A Helical Minibinder on a RelE/ParE-Family Toxin

The surface in question belongs to a bacterial toxin of the RelE/ParE family, from a gammaproteobacterium. It is built mostly from helices, with greasy and aromatic side chains at its middle and arginines beside them. Against it lay a 71-residue minibinder. Every structure and every binding outcome below was computed, not measured, and is to be read as a prediction.

Target sequence: MVVRPSTIPRSVLGPAVWHPRAANLRANSVALRWTQSAYGDLRRLYDFLEPVNPGAAIRAVRLIVNRIERIPPQPRLGERLPRFGPREVRRVLVAKYEIRYELTDSDVVVLRIFHAREDR
Starting binder sequence: SKRDKEAEKALKELIKQLEEGDKNGEVDPEFLKIIGFELFIFQVMNGKLSPKSKKLVKKLKKLLKKLEKRQ

Predicted starting complex, target first:
């Protein structure tokens, strides 16, 4: 029982609707995508912060998402992580967070979102 | 506003497609999970929603929950 990708028009309901600036990013020829792990990382961060400080939880998500949306225009500003070998995996930092992403021929793929720790 | 109308239209279309997929038994569990995450981001990024968008979001959440139970 599967809704096949071809039956749901992603271009209508994708980043342009859910991420206020995503349509402009596709106009810059590099698509932005997220892995399920990256979505999960962001949700877990929100869930961790929200009971203690709802405002901080909202601000953290907005800060991270806004930073992610600025990757496609300049996808190589992030620091390359050479241990991933032939895959072009990079990171950018925002506040206490590390955003790890992969750059392919046509996509920026957000892989993980980490809380930066001194001994990570 | 134009942005509110576009969001309402997109939410309505998504609900319609999920309802059709439910009727035909063609709902991908992984796609449901992605929609849930993107809806979460949408709500945090947009904060205050129009009354129509709030109703559509609630309807979409109920539909996602129903469909997740059916796998």
């Amino acid at each position: 029982m599967v809704v096949r990708p071809s039956t749901i028009p992603r271009s209508v309901l994708g980043p342009a609707v859910w991420h206020p600036r995503a349509a402009n990013l596709r106009a810059n020829s590099v698509a932005l995508r997220w892995t399920q792990s990256a979505y999960g990382d962001l949700r877990r961060l929100y869930d961790f912060l929200e009971p203690v400080n709802p405002g901080a939880a909202i601000r953290a998500v907005r800060l991270i998402v806004n930073r992610i949306e600025r990757i496609p225009p300049q996808p190589r500003l992030g620091e390359r992580l050479p241990r991933f070998g032939p895959r072009e995996v990079r990171r950018v930092l925002v506040a206490k967070y590390e955003i790890r992403y992969e750059l392919t021929d046509s996509d920026v793929v957000v892989l993980r979102i980490f809380h930066a720790r001194e001994d990570r | 506003s134009k942005r509110d109308k576009e969001a309402e239209k997109a939410l309505k279309e998504l609900i319609k497609q999920l309802e059709e997929g439910d009727k035909n038994g063609e709902v991908d569990p992984e796609f449901l999970k992605i929609i849930g995450f993107e809806l979460f981001i949408f709500q945090v990024m947009n904060g205050k929603l129009s009354p129509k968008s709030k109703k559509l979001v609630k309807k979409l959440k109920k539909l996602l929950k129903k469909l997740e139970k059916r796998q």

The starting binder used mainly its second helix. Binder Ile41 sat centrally, against target His19, Trp34, Tyr39, Leu42 and Val65. Around it, binder Phe37 lay on target Tyr39, Gly40 and Arg43; Phe40 on Leu42, Arg43 and Tyr46; Phe42 on Val17 and Trp18; and Val44 on Tyr46, Ile58 and Val61. Binder Glu38 hydrogen-bonded to target Trp18 and Tyr39. The first helix added lighter contacts through Ala10, Leu14 and Gln17. This binder was the first baseline.

The first mutant carried one substitution in the second helix, p.Ile41His. Looking at p.Ile41His, the predicted binding verdict was strongly unfavorable, and the baseline stood. Isoleucine had filled a largely greasy site between target Trp34, Leu42 and Val65. With histidine the model gave no trustworthy placement, so no new contacts can be described. A likely reason is that a polar ring was a poor exchange for a hydrophobic side chain there.

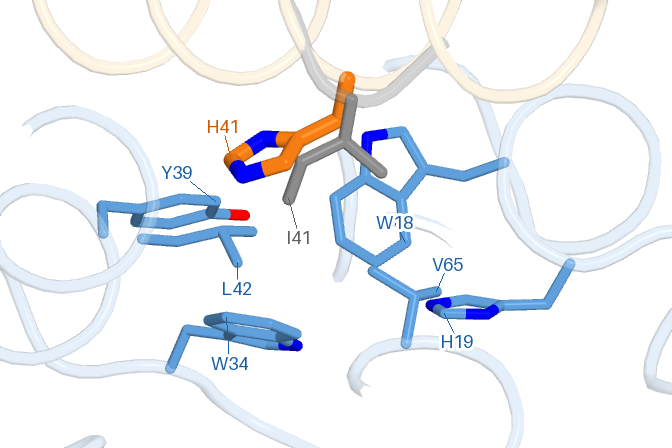
Close-up of p.Ile41His, with the old side chain in gray, the new one in orange and target residues Trp18, His19, Trp34, Tyr39, Leu42 and Val65 in blue. Here and below, any dashes link polar atoms that lie close in one sampled model; the description keeps to bonds found in a majority of the models.

The next mutant combined p.Leu11Thr in the first helix with p.Phe31His in the second. Carrying p.Leu11Thr and p.Phe31His, the binder was predicted to bind about as well as the baseline, which was kept. Residue 11 had no steady target contact before or after. Phe31 had rested on target Ile8, and His31 did not. The pose moved, and Ala10 and Leu14 also lost their contacts with target Val17 and Leu13. The neutral result suggests that these peripheral contacts contributed little.

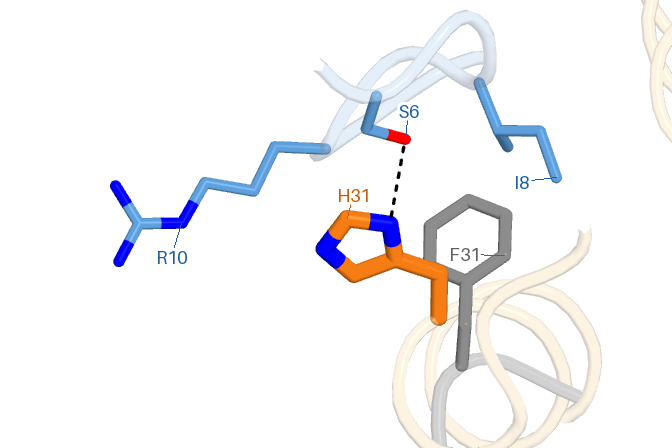
Close-up of p.Phe31His near target residues Ser6, Ile8 and Arg10.

Position 41 was then changed again, by p.Ile41Asn. According to the structural model, p.Ile41Asn greatly decreased predicted binding to the target, and the baseline was unchanged. The isoleucine contacts were those already described, and asparagine yielded no dependable pose. Its polar amide probably suited the greasy surroundings as poorly as histidine had.

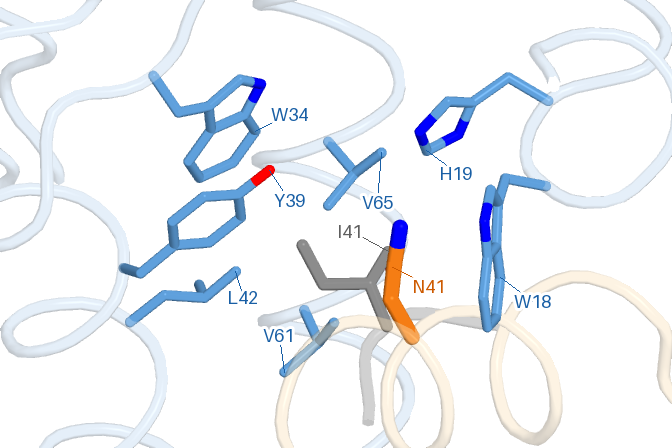
Close-up of p.Ile41Asn with target residues Trp18, His19, Trp34, Tyr39, Leu42, Val61 and Val65.

Another mutant paired p.Glu30Ile, in the second helix, with p.Gly47Glu, in the loop after it. Looking at p.Glu30Ile with p.Gly47Glu, the predicted binding verdict was unfavorable, and the baseline stayed. Glu30 had only grazed target Gln36; Ile30 grazed Pro9 as well. Glu47 gained a salt bridge with target Arg62, as its opposite charge would allow, and binder Glu38 gained contact with Val12. These gains do not explain the loss, and the two substitutions were not separated.

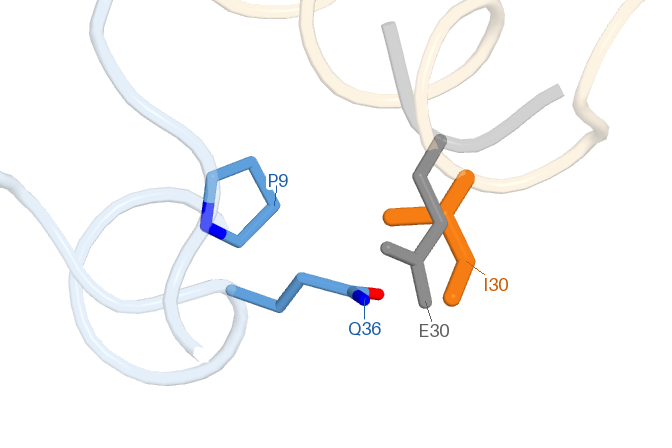
Close-up of p.Glu30Ile beside target residues Pro9 and Gln36.

Two phenylalanines of the second helix were replaced next, by p.Phe31Leu and p.Phe42Val. Carrying p.Phe31Leu and p.Phe42Val, the binder was predicted to bind far worse than the baseline, which remained in place. Leu31 lost the contact with target Ile8. Val42 still touched Val17 but no longer Trp18. In the shifted pose, Ile41 lost Trp34, Ala10 lost Val17, and Phe37 exchanged Gly40 for Leu42. Smaller side chains may have filled the interface less well, though the pair cannot be divided.

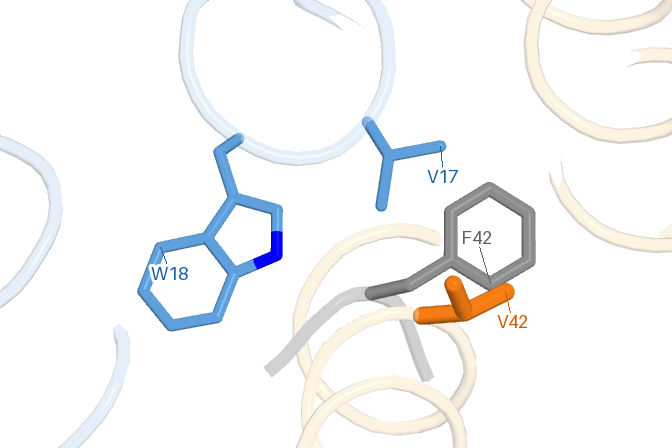
Close-up of p.Phe42Val with target residues Val17 and Trp18.

A single substitution followed in the middle of the second helix, p.Phe37Tyr. According to the structural model, p.Phe37Tyr increased predicted binding to the target, and this mutant became the new baseline. Tyr37 kept all three contacts of Phe37, with target Tyr39, Gly40 and Arg43. The pose shifted, and Ala10 and Leu14 lost their contacts with Val17 and Leu13. The contact list therefore does not account for the gain. Tyrosine retains the aromatic ring and adds a polar hydroxyl, which may have suited this mixed surface.

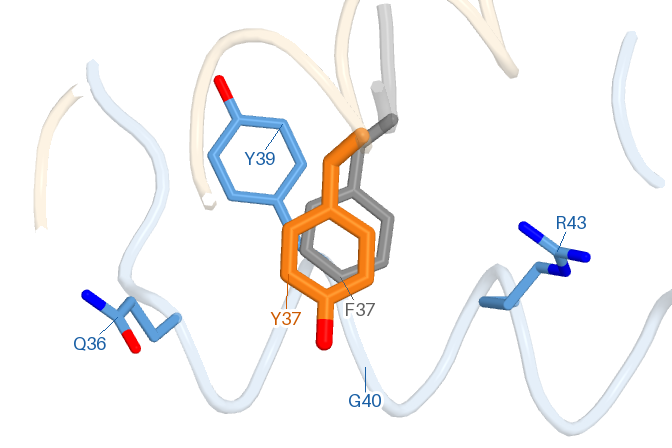
Close-up of p.Phe37Tyr with target residues Gln36, Tyr39, Gly40 and Arg43.

On that baseline, a neighboring aromatic residue was changed by p.Phe40Met. Looking at p.Phe40Met, the predicted binding verdict was unfavorable, and the Tyr37 baseline was retained. Phe40 had lain against target Leu42, Arg43 and Tyr46; Met40 kept only Arg43 in a shifted pose. Methionine is hydrophobic too, so the loss probably reflects the missing aromatic ring rather than greasiness alone.

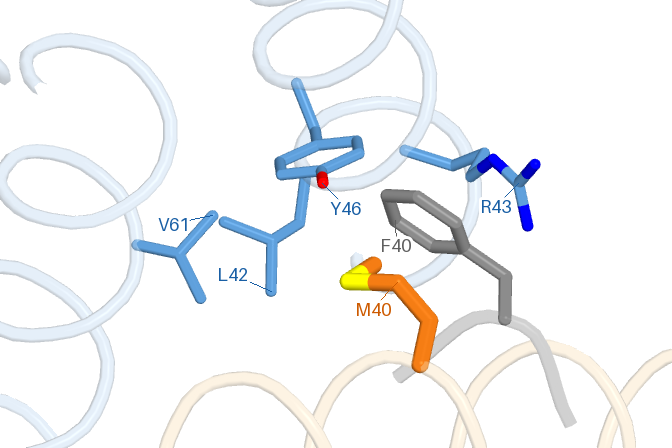
Close-up of p.Phe40Met with target residues Leu42, Arg43, Tyr46 and Val61.

The following mutant combined p.Phe42Leu and p.Val44His. Carrying p.Phe42Leu and p.Val44His, the binder was predicted to bind far worse than the baseline, which did not change. In this baseline Phe42 had no steady target contact, whereas Val44 packed against target Ile58 and Val61 and its backbone hydrogen-bonded to Arg62. The mutant had no reliable pose. Placing a polar histidine against two aliphatic residues is a plausible cause, but the pair leaves the matter open.

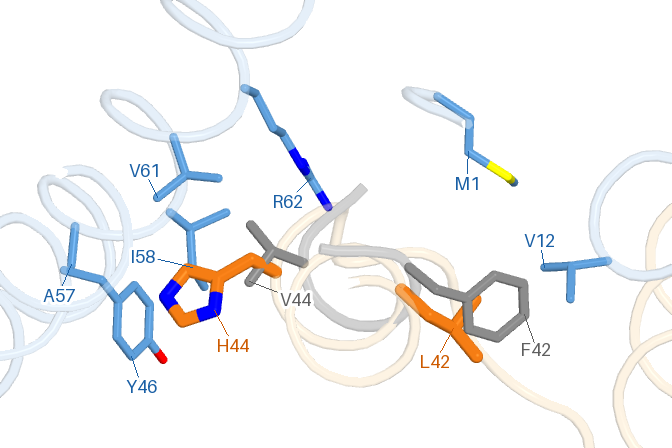
Close-up of p.Val44His and p.Phe42Leu, the mutant laid onto the earlier pose, with target residues Met1, Val12, Tyr46, Ala57, Ile58, Val61 and Arg62.

The acidic residue next to Tyr37 was tested by p.Glu38Ile. According to the structural model, p.Glu38Ile greatly decreased predicted binding to the target, and the baseline was kept. Glu38 had both packed against target Tyr39 and hydrogen-bonded to it. Isoleucine's side chain cannot form a hydrogen bond, which may explain the loss, though the mutant's own placement was too uncertain to inspect.

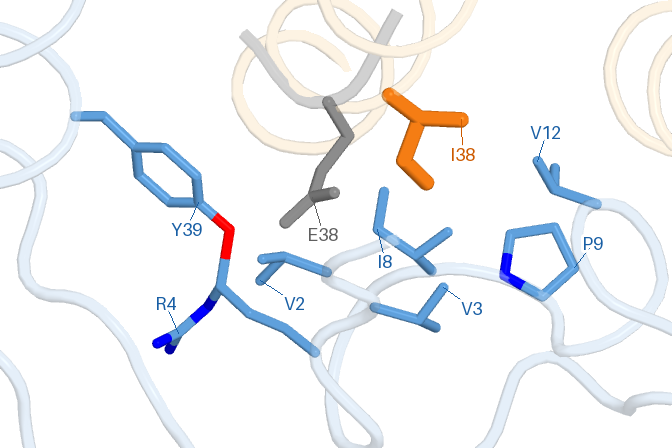
Close-up of p.Glu38Ile, the mutant laid onto the earlier pose, with target residues Val2, Val3, Arg4, Ile8, Pro9, Val12 and Tyr39.

One mutant then joined p.Ala10Lys, in the first helix, to p.Phe42Ile, in the second. Looking at p.Ala10Lys with p.Phe42Ile, the predicted binding verdict was favorable, and the mutant became the baseline. Neither position had a steady target contact before or after. The pose shifted, and Leu14 lost a contact with target Trp18. Nothing in these contacts explains the improvement, and neither substitution can claim it alone.

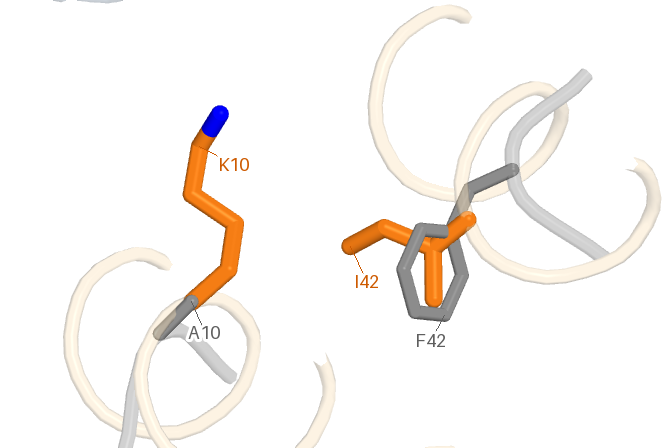
Close-up of p.Ala10Lys and p.Phe42Ile, the old binder laid onto the new pose, with no target residue near enough to be drawn.

With Lys10 and Ile42 in place, p.Glu26Leu in a loop was combined with p.Tyr37Pro in the second helix. Carrying p.Glu26Leu and p.Tyr37Pro, the binder was predicted to bind far worse than the baseline, which stood. Glu26 had made no steady contact, while Tyr37 had covered target Tyr39, Gly40 and Arg43. No confident placement was obtained. Proline lacks the aromatic ring and generally disrupts helices, so it is the likelier culprit, though it was not tested alone.

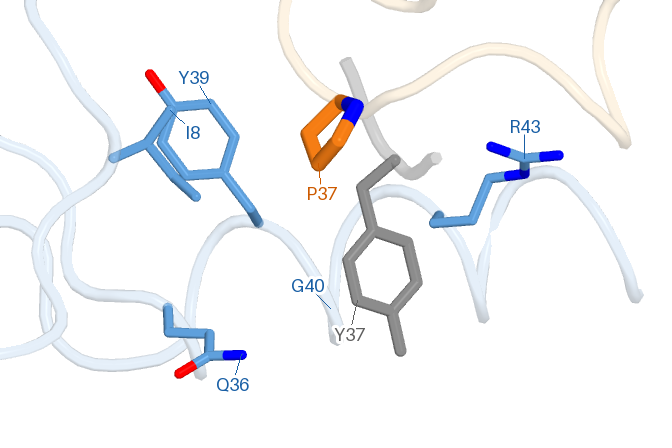
Close-up of p.Tyr37Pro with target residues Ile8, Gln36, Tyr39, Gly40 and Arg43.

Two adjacent contact residues were altered next, by p.Phe40Ser and p.Ile41Val. According to the structural model, p.Phe40Ser with p.Ile41Val greatly decreased predicted binding to the target, leaving the baseline as it was. Phe40 had met target Leu42, Arg43 and Tyr46, and Ile41 had met Trp34, Tyr39, Leu42 and Val65. The mutant's pose could not be trusted. Serine is small and polar where a large ring had been, and valine is slightly smaller than isoleucine; either change, or both, may have mattered.

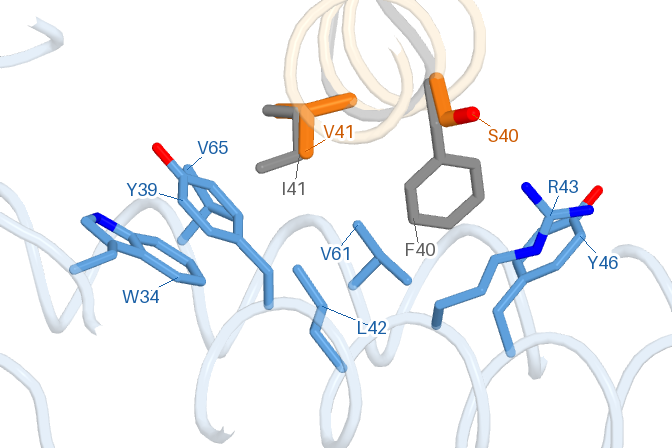
Close-up of p.Ile41Val and p.Phe40Ser, the mutant laid onto the earlier pose, with target residues Trp34, Tyr39, Leu42, Arg43, Tyr46, Val61 and Val65.

Another adjacent pair was p.Tyr37Asp and p.Glu38Trp. Looking at p.Tyr37Asp with p.Glu38Trp, the predicted binding verdict was strongly unfavorable, and the baseline held. Tyr37 had its usual three contacts, and Glu38 had packed against target Thr7 and Tyr39 while hydrogen-bonding to Tyr39. No usable pose replaced them. Aspartate could in principle attract target Arg43, but it gives up the aromatic surface; tryptophan's share in the loss is unknown.

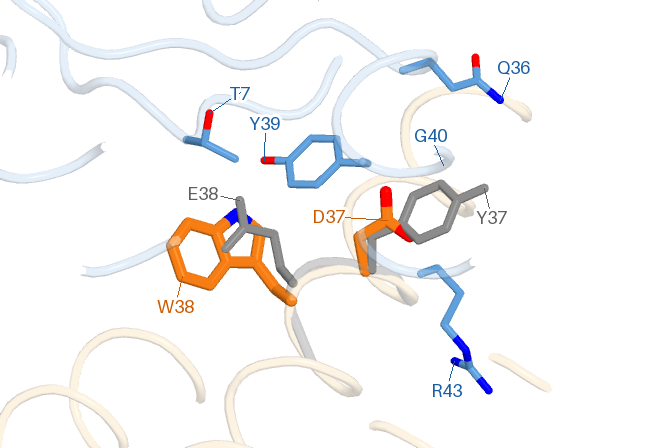
Close-up of p.Tyr37Asp and p.Glu38Trp, the mutant laid onto the earlier pose, with target residues Thr7, Gln36, Tyr39, Gly40 and Arg43.

The loop between the helices received p.Glu26His and p.Asp28Ala. Carrying p.Glu26His and p.Asp28Ala, the binder was predicted to bind much like the baseline, which was kept. Neither residue had a steady target contact before or after, although the pose shifted. Their distance from the main contacts fits the neutral result.

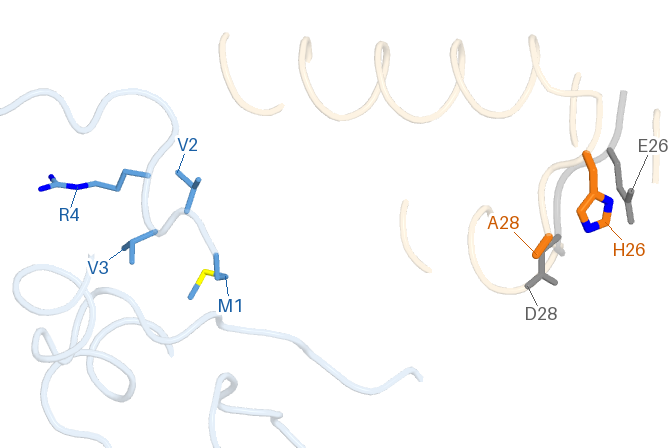
Close-up of p.Glu26His and p.Asp28Ala with target residues Met1, Val2, Val3 and Arg4.

A further mutant returned position 37 to phenylalanine and changed its neighbor, through p.Tyr37Phe and p.Phe40Gln. According to the structural model, p.Tyr37Phe with p.Phe40Gln greatly decreased predicted binding to the target, and the baseline remained. Tyr37 and Phe40 had together covered target Tyr39, Gly40, Leu42, Arg43 and Tyr46. The model settled on no clear pose. Glutamine's loss of aromatic, hydrophobic surface is a reasonable suspect, but the pair does not isolate it.

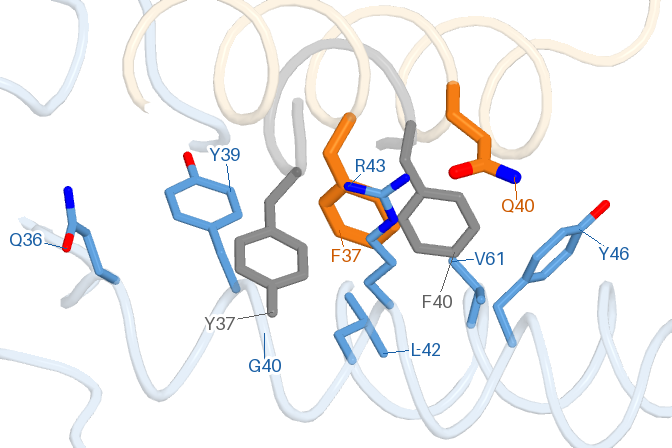
Close-up of p.Tyr37Phe and p.Phe40Gln with target residues Gln36, Tyr39, Gly40, Leu42, Arg43, Tyr46 and Val61.

Glutamine appeared again in a mutant with p.Phe40Gln and p.Ile41Leu. Looking at p.Phe40Gln with p.Ile41Leu, the predicted binding verdict was strongly unfavorable, and the baseline was unaltered. The contacts at stake were Phe40 with target Leu42, Arg43 and Tyr46, and Ile41 with Trp34, Tyr39, Leu42 and Val65. No pose was firm enough to show what replaced them. Leucine is as greasy as isoleucine but differently branched, so the polar glutamine may have been the greater problem; the data cannot decide.

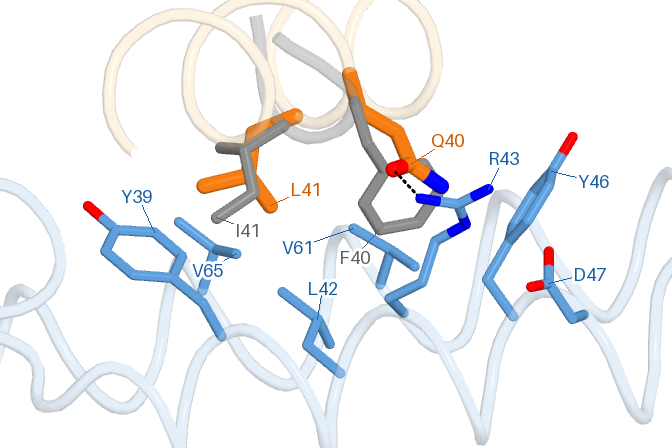
Close-up of p.Ile41Leu and p.Phe40Gln with target residues Tyr39, Leu42, Arg43, Tyr46, Asp47, Val61 and Val65.

Two tyrosines were introduced together by p.Phe40Tyr and p.Val44Tyr. Carrying p.Phe40Tyr and p.Val44Tyr, the binder was predicted to bind far worse than the baseline, which was retained. Phe40 had its three established contacts; Val44 had lain against target Ile58 and Val61, with its backbone hydrogen-bonded to Arg62. The mutant's pose was unreliable. Tyr40 preserved the ring, so the much bulkier residue at 44 may have been at fault, but this remains a guess.

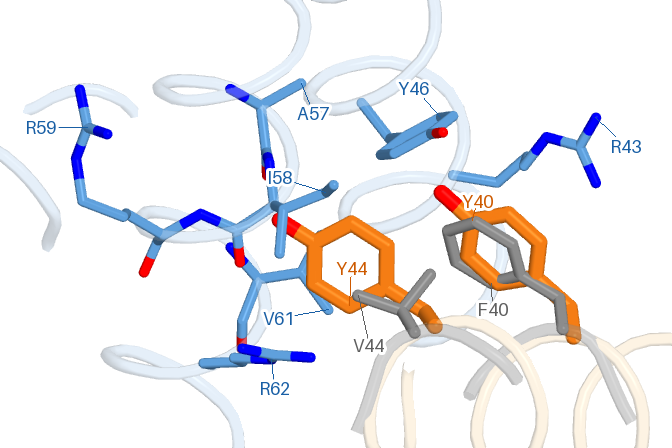
Close-up of p.Val44Tyr and p.Phe40Tyr, the mutant laid onto the earlier pose, with target residues Arg43, Tyr46, Ala57, Ile58, Arg59, Val61 and Arg62.

Next came p.Glu38Gln with p.Asn46Phe, both in the second helix. According to the structural model, p.Glu38Gln with p.Asn46Phe increased predicted binding to the target, and the mutant became the baseline. Gln38 kept the hydrogen bond and packing with target Tyr39 but lost Thr7. Asn46 had only brushed Arg62, whereas Phe46 lay against Trp18. The pose shifted, and Phe40 lost Leu42. The new aromatic contact may have helped, though the two substitutions share the credit.

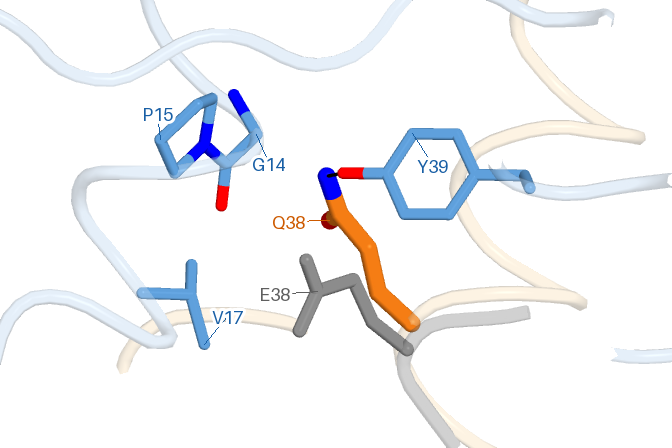
Close-up of p.Glu38Gln, the old binder laid onto the new pose, with target residues Gly14, Pro15, Val17 and Tyr39.

A mutant of this baseline carried p.Lys10Glu and p.Glu30Thr. Looking at p.Lys10Glu with p.Glu30Thr, the predicted binding verdict was neutral, and the baseline was kept. In this pose the Lys10 side chain hydrogen-bonded to the backbone of target Val17 and packed against Trp18; Glu10 kept only the Trp18 contact. Glu30 had packed against Gln36, while Thr30 touched Gln36 and Ser11 lightly. The lost hydrogen bond evidently carried little weight in the prediction, or was offset.

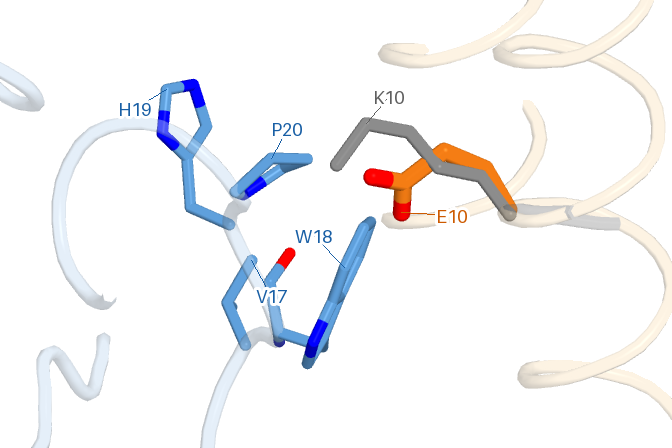
Close-up of p.Lys10Glu with target residues Val17, Trp18, His19 and Pro20.

The overall best was therefore the mutant carrying Lys10, Tyr37, Gln38, Ile42 and Phe46, predicted to bind far better than the starting binder.

Final binder sequence: SKRDKEAEKKLKELIKQLEEGDKNGEVDPEFLKIIGYQLFIIQVMFGKLSPKSKKLVKKLKKLLKKLEKRQ

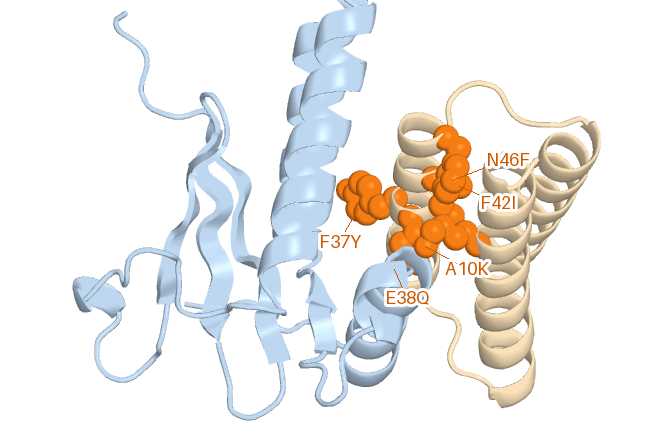
The whole final complex, with the target in pale blue, the binder in pale orange and the side chains that differ from the start as orange spheres.

For this target, the predictions favored a second helix that presents a hydrophobic and aromatic face with a few well-placed polar groups. Binder position 41 called for isoleucine against target Trp34, Tyr39, Leu42 and Val65: histidine and asparagine each failed alone, while valine and leucine failed only beside changes at 40 and remain unresolved. Position 40 favored phenylalanine, near Arg43 and Tyr46; methionine alone was worse, and serine, glutamine and tyrosine fared badly in combinations. Position 37 favored tyrosine over phenylalanine on Tyr39, Gly40 and Arg43, while proline and aspartate appeared only in poor pairs.

Position 38 needed a side chain able to hydrogen-bond to Tyr39. Glutamate and glutamine both served, and isoleucine did not. Position 44 appeared to want a compact, greasy valine against Tyr46, Ile58 and Val61, though histidine and tyrosine were tried there only in pairs. Around target Trp18, isoleucine at 42 and phenylalanine at 46 belonged to improved mutants, without separate proof of either. Positions 10, 26, 28, 30 and 31 tolerated some changes, but the losing pairs that included 26, 30 or 31 advise caution. The predictions counsel most strongly against polar residues at 41 and the loss of hydrogen bonding at 38. They also show that an added salt bridge, as with Glu47 and Arg62, does not ensure a better binder. Binder Arg3, left near the like-charged Arg62, was never varied, so its effect is unknown.